Mutations in a minibinder against Ribonuclease HI

The target is Ribonuclease HI from Cyanobacteriota, possibly a single domain of it.

Target sequence: MADSITSSTDLGHQALSETLSGDSRVNELRNLVESLHIADEIAAKSYLVSSSELAALIDINPSAVTSRGDHWVWRNWVVSRVRREGNQILWQLERVD

Starting binder sequence: SNEDTLKELIATARAIADEIDYTRAAIVADGDPGSPRGISLAGTLAELKSMHDFVAYLIRLLQ

Predicted structure:
């Protein structure tokens, strides 16, 4: 029972889970920090991103991006709807400071 | 809110610092920095330190 991805509670084999959790903790931290780096670069370089790209960055559904409104805060950045280009809505990130 | 963001960043920095401590302890316990394991641990430590520096930078921006 070595399903290392996302597990339900049917994995009552806690000893094995505990030996694997160190690598899992580092991976989760790496993923989080990478998202912060990407957001920082997007904001610094004034890139525009689609709703699907933004949703992937912050790990939510694309529909949740638009339902949060035209301006909302995520971590260190304000997310703002900029314009539509074809079938896409484009967003910008600006640091809250 | 900025307070919630600051709290989350501080918690992240503490989690990274804990992993740094665990990795340093593992390096000492391994005792062979030239082995494949020792090299891997040194790489993990360097990565964690870089991650910590960046999160600390984000924290400073909010203070």
């Amino acid at each position: 029972m070595a399903d290392s991805i996302t597990s339900s509670t049917d994995l009552g084999h806690q000893a094995l889970s505990e030996t694997l959790s160190g690598d899992s903790r580092v991976n989760e931290l790496r993923n989080l920090v990478e998202s912060l780096h990407i957001a920082d670069e997007i904001a610094a370089k004034s890139y525009l991103v689609s709703s699907s790209e933004l949703a992937a960055l912050i790990d939510i559904n694309p529909s949740a991006v638009t339902s949060r409104g035209d301006h909302w805060v995520w971590r260190n950045w304000v997310v703002s709807r900029v314009r539509r280009e074809g079938n896409q809505i484009l967003w910008q990130l600006e640091r809250v400071d | 809110s900025n307070e919630d963001t600051l709290k989350e960043l501080i918690a992240t920095a503490r989690a990274i610092a804990d992993e740094i401590d665990y990795t340093r302890a593992a390096i000492v316990a391994d005792g062979d920095p030239g082995s494949p394991r020792g090299i891997s641990l040194a790489g993990t430590l360097a990565e964690l330190k870089s991650m910590h520096d960046f999160v600390a930078y984000l924290i400073r921006l909010l203070q």

All the structures and binding effects here come from computation, not from experiment.

Q: What happens when the binder's first helix takes T12W and I16L together?

A: Predicted affinity is far lower than for the starting design. Originally T12 rests against target L32, and I16 against target L29. The mutant cannot be placed reliably on the target, so its contacts are unknown. Tryptophan's bulk or leucine's different branching could spoil the fit, and neither mutation is kept.

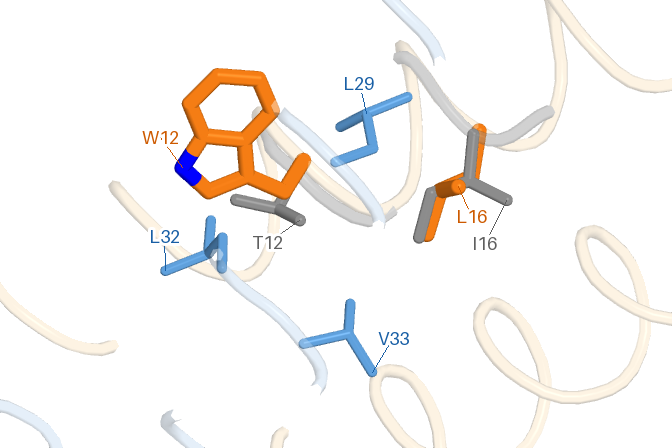
T12W and I16L laid onto the earlier design's pose near target L29, L32 and V33, with old side chains gray, new ones orange and target residues blue. Dashes in these pictures mark polar contacts in a single prediction; a bond that most other predictions lack is treated as absent in the text.

Q: What does I10R, also in the first helix, do to the starting design?

A: It gives higher predicted affinity, making this the best design so far. Neither isoleucine nor arginine holds a steady contact with the target here, so the contacts do not explain the gain. A charged side chain may simply suit a position outside the interface better than a greasy one.

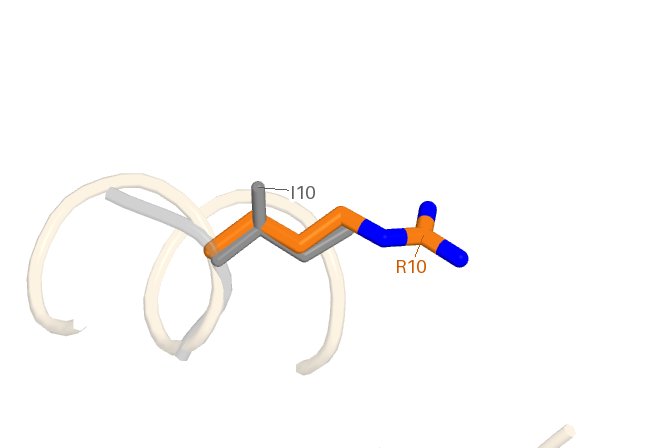
I10R, with no target residue close enough to be drawn.

Q: With R10 in place, how do E47D and F54Q fare in the second helix?

A: Predicted affinity falls sharply, and both are dropped. Beforehand, E47 forms a salt bridge with target R30, while F54 lies against target L36, H37 and D40. Aspartate keeps the charge with less reach, and glutamine replaces an aromatic ring with a polar amide. Either might be costly, but there is no trustworthy model of the new complex to consult.

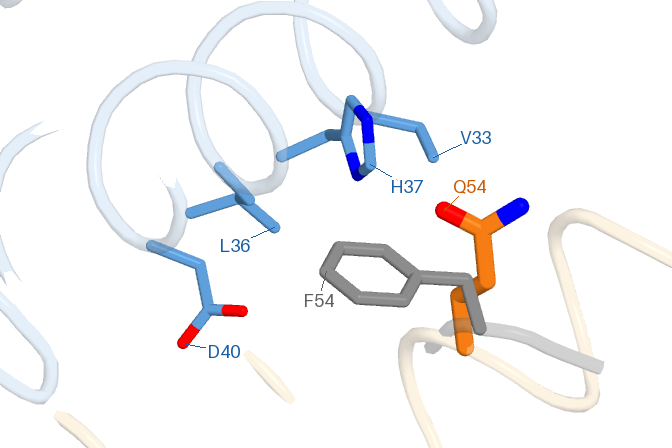
F54Q with target V33, L36, H37 and D40.

Q: What about L58V and L62R, near the end of the second helix?

A: This design is much lower in predicted affinity and is set aside. L58 packs against target L36 and N76, whereas the shorter valine keeps only the backbone hydrogen bond to N76. R62 settles against N76, which L62 only grazes. Lost packing at position 58 is a plausible cause, though the mutations are not tested separately.

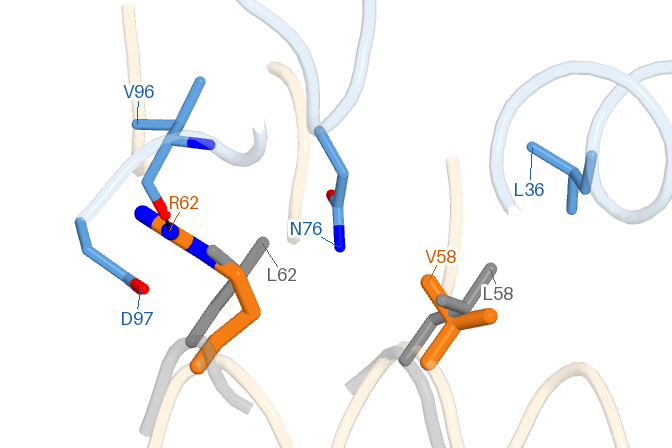
L58V and L62R with target L36, N76, V96 and D97.

Q: Suppose T5Q and Y22D are made at opposite ends of the first helix. What follows?

A: Predicted affinity rises, and both join R10 in the best design so far. T5 touches target R75, and the longer glutamine reaches target V73 as well. D22 forms a salt bridge with target R25, which tyrosine scarcely meets, while binder E8 loses its bridge to R75. The gain belongs to the pair.

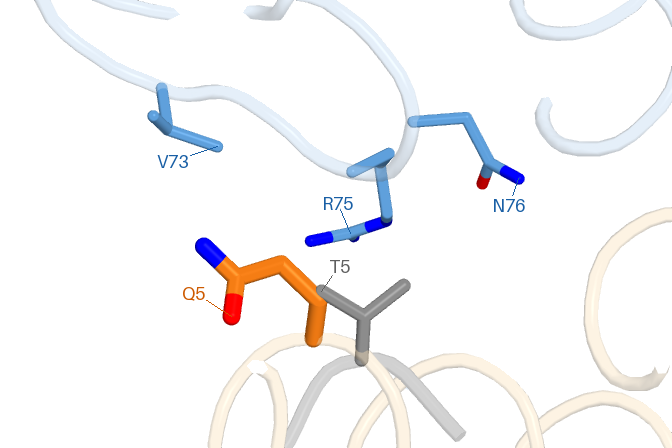
T5Q with target V73, R75 and N76.

Q: How does that design respond to E19Q in the first helix and L58E in the second?

A: Its predicted affinity becomes far lower, so neither stays. Q19 still touches target V26 and L29 but gives up the salt bridge to target R25. E58 gains a salt bridge to target R95, yet loses leucine's packing against target L36 and brings a negative charge close to target D40. These costs may outweigh the new attraction.

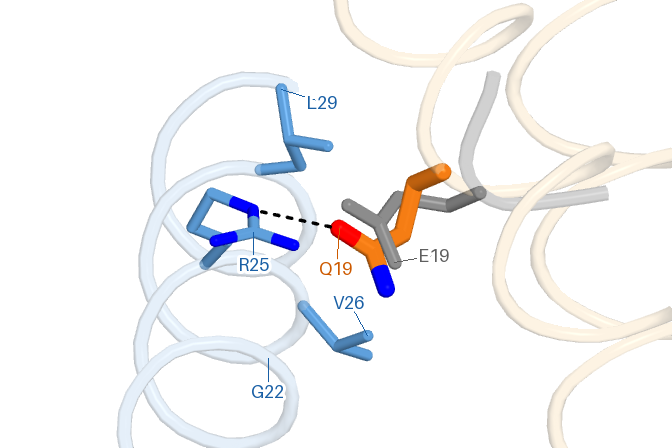
E19Q with target G22, R25, V26 and L29.

Q: And if A11V in the first helix is paired with L58H?

A: Predicted affinity is well below that of the best design so far. Position 11 has no lasting target contact as either residue. H58 hydrogen bonds to target D40 and N76 and touches target W77, but leaves target L36. Polar contacts may be a poor substitute for leucine's packing, although valine, which favors helices less than alanine does, could also contribute.

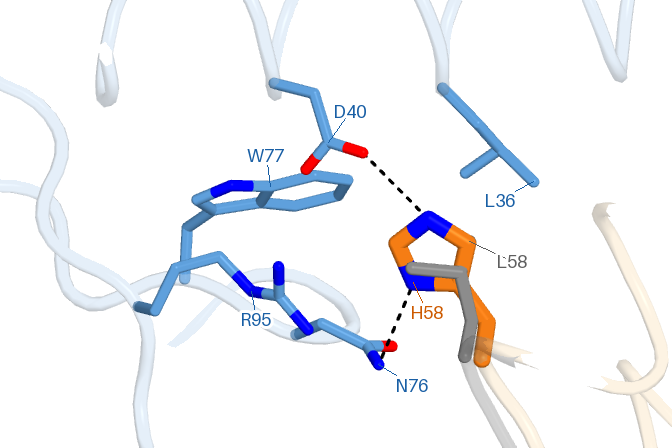
L58H with target L36, D40, N76, W77 and R95.

Q: What is the effect of L9V alone, in the first helix?

A: The result is a steep drop in predicted affinity, and leucine stays. L9 lies against target R75, while the valine design yields no dependable bound arrangement. Valine is shorter and branches next to the backbone, so it may lack the reach this position needs or unsettle the helix.

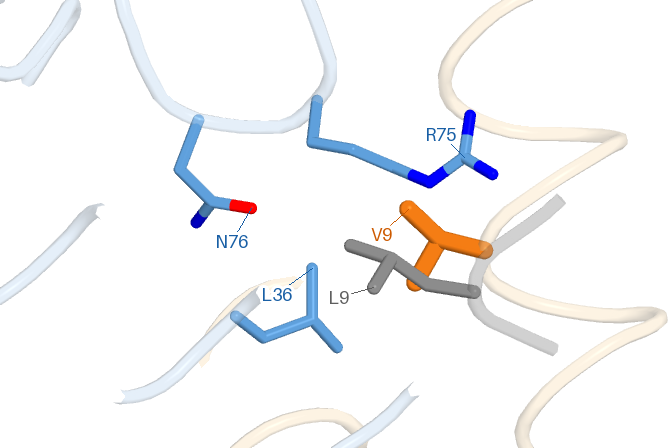
L9V laid onto the earlier design's pose, with target L36, R75 and N76.

Q: What comes of D22Y, which restores the tyrosine, together with L61Q in the second helix?

A: Predicted affinity is higher, and this becomes the best design so far. Y22 gives up the salt bridge and only brushes target E18 and R25. Q61 rests against target D97, where leucine makes glancing contact with N76, R95 and D97. Binder Q5 also gains packing against target W74 and hydrogen bonds to R75. Glutamine may suit the polar surroundings of position 61, but its effect is not isolated.

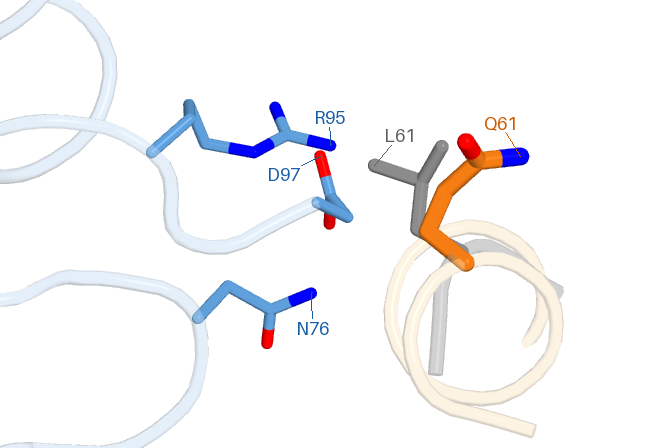
L61Q with target N76, R95 and D97.

Q: On a binder now carrying Q5, R10 and Q61, what do Q5E and F54S do?

A: Predicted affinity is about the same, and the pair is not adopted. E5 keeps glutamine's packing against target V73, W74 and R75 and forms a salt bridge with R75. S54 trades the ring's packing against target L36 and H37 for a hydrogen bond to H37, which may partly make up for the lost surface.

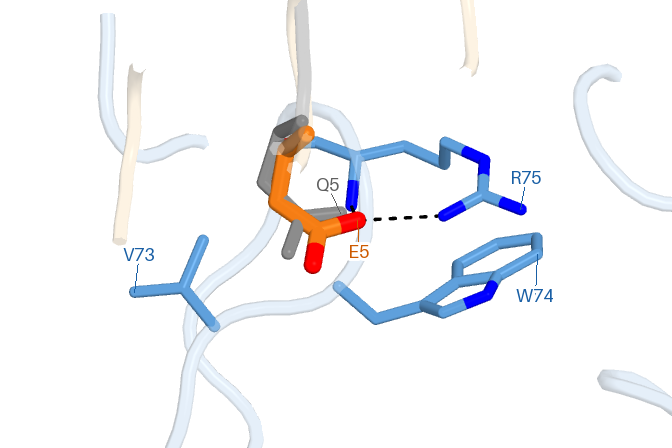
Q5E with target V73, W74 and R75.

Q: How about Q5V with Y57R, one in each helix?

A: Together they leave predicted affinity much lower. V5 still touches target R75, but loses the hydrogen bonds to it and the contacts with target V73 and W74. Y57 hydrogen bonds to target R95, whereas R57 bridges to target D40 while placing a positive charge beside R95. Either the lost contacts or the repulsion could be responsible, and both mutations are discarded.

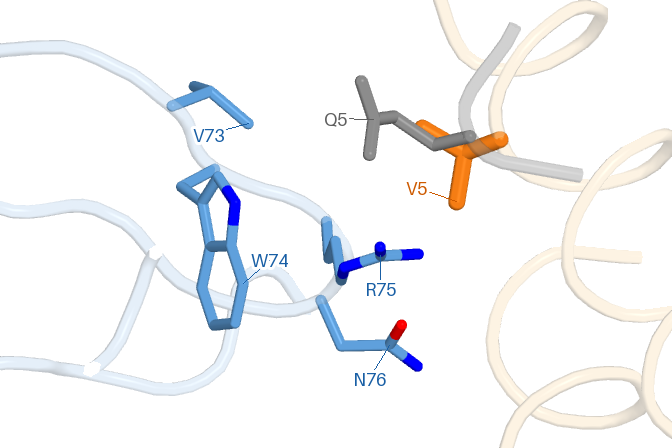
Q5V with target V73, W74, R75 and N76.

Q: What does I16F do in the middle of the first helix?

A: It lowers predicted affinity greatly, so I16 remains. Phenylalanine keeps the contact with target L29 and adds target V33, but binder Q5 loses its hold on target W74 and the backbone of R75. The larger ring may change how the helix sits, gaining contact locally at a cost farther along.

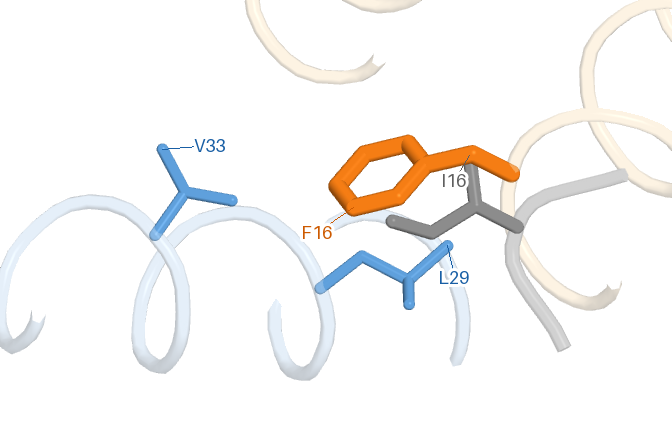
I16F with target L29 and V33.

Q: What happens with Q5E by itself?

A: Predicted affinity hardly moves, and Q5 is retained. Glutamate has nearly glutamine's shape and preserves both the packing against target V73, W74 and R75 and the hydrogen bond to the R75 backbone. Its salt bridge to R75 brings no evident benefit. This suggests that F54S is tolerated in the earlier pair, with no large gain from E5 masking a loss.

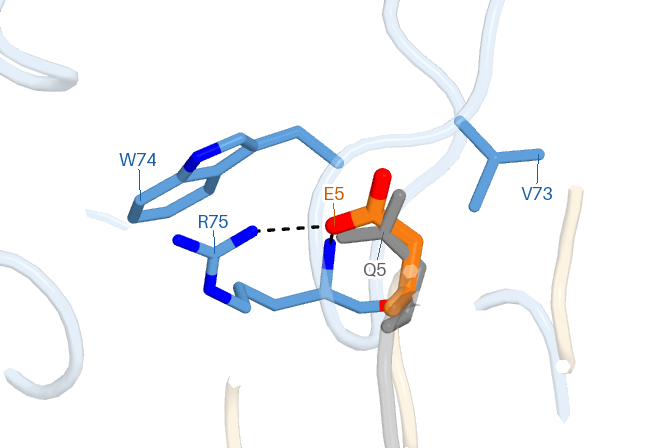
Q5E with target V73, W74 and R75.

Q: What if the first helix takes E19M, exchanging an acid for a nonpolar chain?

A: There is little change in predicted affinity, and E19 stays. Methionine loses the salt bridge to target R25 and the contact with V26, but still lies against R25 and L29. Binder A15 now meets L29, and binder Y22 and T23 meet target L20. This added packing may offset the lost charge pair.

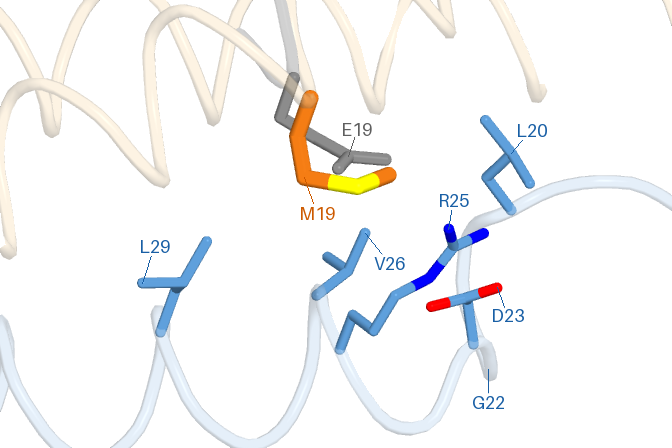
E19M with target L20, R25, V26 and L29.

Q: How does the second helix respond to F54L and L58A?

A: Predicted affinity ends up far below that of the best design so far. L54 keeps contact with target L36 and H37 and adds V33, but A58 loses L36 and hardly reaches target N76. Binder Y57 also loses its hydrogen bond to target R95. Both side chains shrink, so they may fill the interface less well.

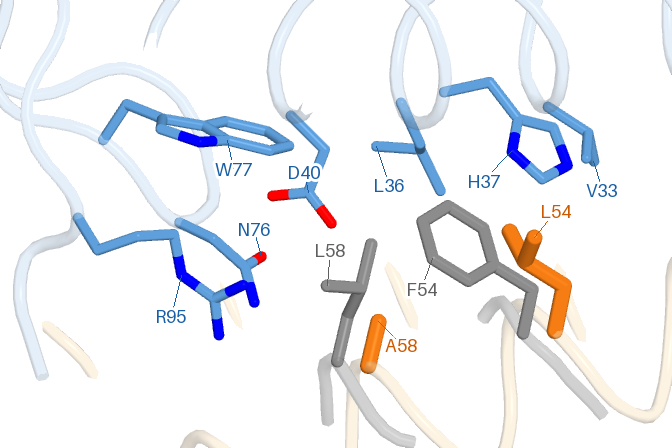
F54L and L58A with target V33, L36, H37, N76 and R95.

Q: And F54L on its own?

A: Much lower predicted affinity results, and F54 is kept. Here leucine touches target H37 but not L36, and the binder's Q5 and E8 lose some of their contact around target R75. Since serine appears tolerated, size and greasiness alone cannot explain this. Leucine may supply neither the ring's fit nor serine's hydrogen bond.

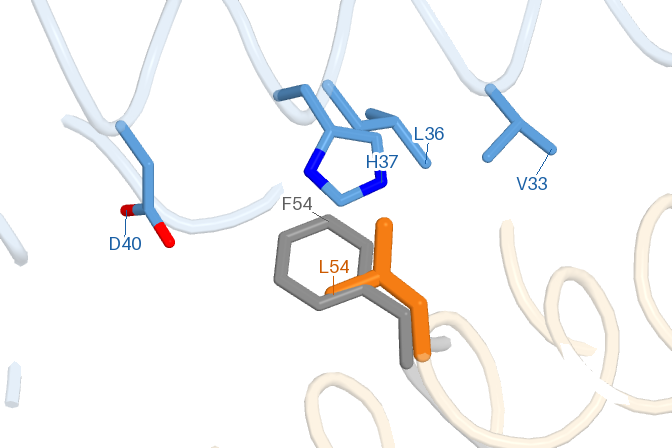
F54L with target V33, L36, H37 and D40.

Q: What do L9Y and Y22R do together in the first helix?

A: They leave predicted affinity roughly level and are not carried forward. Y9 exchanges leucine's contacts with target L36 and R75 for packing and a hydrogen bond with target N76. R22 lies against target R25 despite their like charges. Set beside L9V, this suggests that position 9 accepts a longer side chain more readily than a shorter one, though the paired effects could be cancelling.

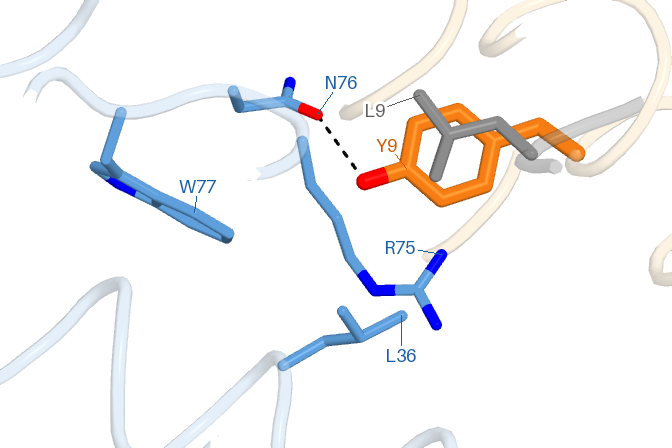
L9Y with target L36, R75, N76 and W77.

Q: What follows when Q5Y puts a ring near the start of the first helix?

A: Predicted affinity drops a long way, so glutamine stays. Tyrosine leans on target R75 and N76, but lacks glutamine's hydrogen bonds to R75 and its contacts with target V73 and W74. Binder L9 also comes away from target L36 and R75. A slender polar side chain seems to fit this site better.

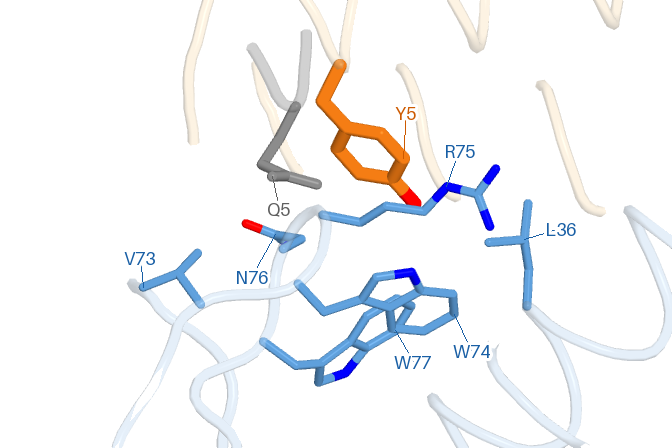
Q5Y with target L36, V73, W74, R75 and N76.

Q: How does the charge reversal E19R fare?

A: Its predicted affinity is far lower, and it is not kept. R19 forms a salt bridge with target D23, but sets a positive charge beside target R25, glutamate's former partner, and loses contact with target L29. The binder also shifts on the target. Because uncharged methionine is tolerated, repulsion and displacement are likelier causes than the missing R25 bridge alone.

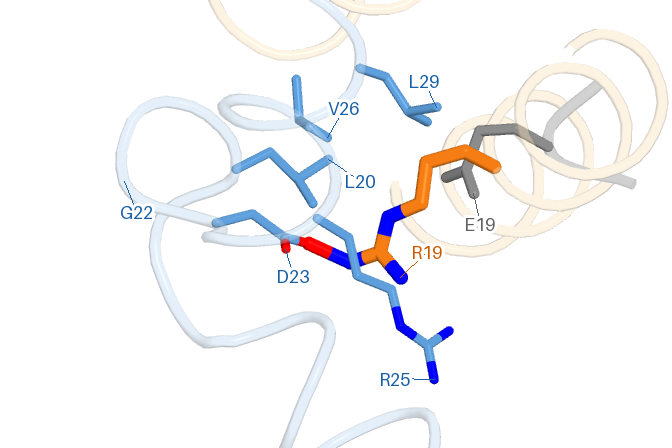
E19R with target D23, R25, V26 and L29.

The best design overall carries T5Q, I10R and L61Q, with position 22 back at its original tyrosine. Its predicted affinity is far higher than that of the starting design, and its interface is modelled with confidence.

Final binder sequence: SNEDQLKELRATARAIADEIDYTRAAIVADGDPGSPRGISLAGTLAELKSMHDFVAYLIRQLQ

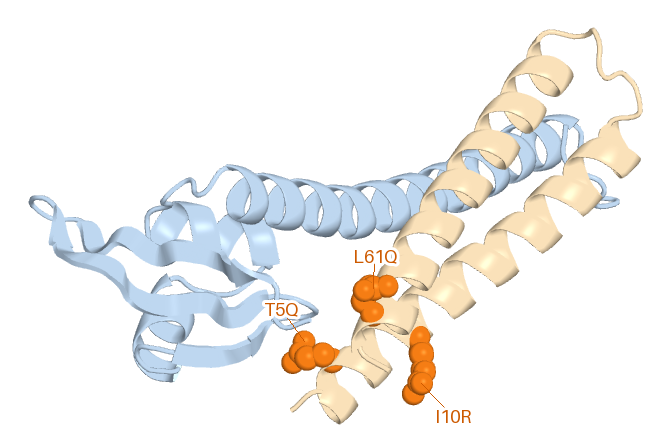
The whole final complex, with the target pale blue, the binder pale orange and the side chains that differ from the start shown as orange spheres.

The predictions favor a binder that lays nonpolar side chains along the target helix bearing L29, V33 and L36. Binder L9, I16, M51, F54 and L58 provide that surface, and shape matters: valine at 9, phenylalanine at 16 and leucine at 54 each lower predicted affinity greatly. Tyrosine at 9 and serine at 54, each making a hydrogen bond, appear tolerated in the pairs tried. Leucine is the safest choice at 58, since every design replacing it fares much worse, although each also carries another mutation.

Around that surface, the predictions favor polar side chains. Position 5 does well with glutamine or glutamate, which reach target V73 and W74 and hydrogen bond to the R75 backbone, and poorly with tyrosine. Position 19 accepts glutamate or methionine beside target R25, but arginine is best avoided there. Binder E47, Y57 and Q61 meet target R30, R95 and D97 respectively, though their separate contributions are untested, and arginine is preferred to isoleucine at position 10, away from the contacts. Across these designs, a new salt bridge or hydrogen bond is no assurance of higher predicted affinity, especially when existing packing is given up to make it.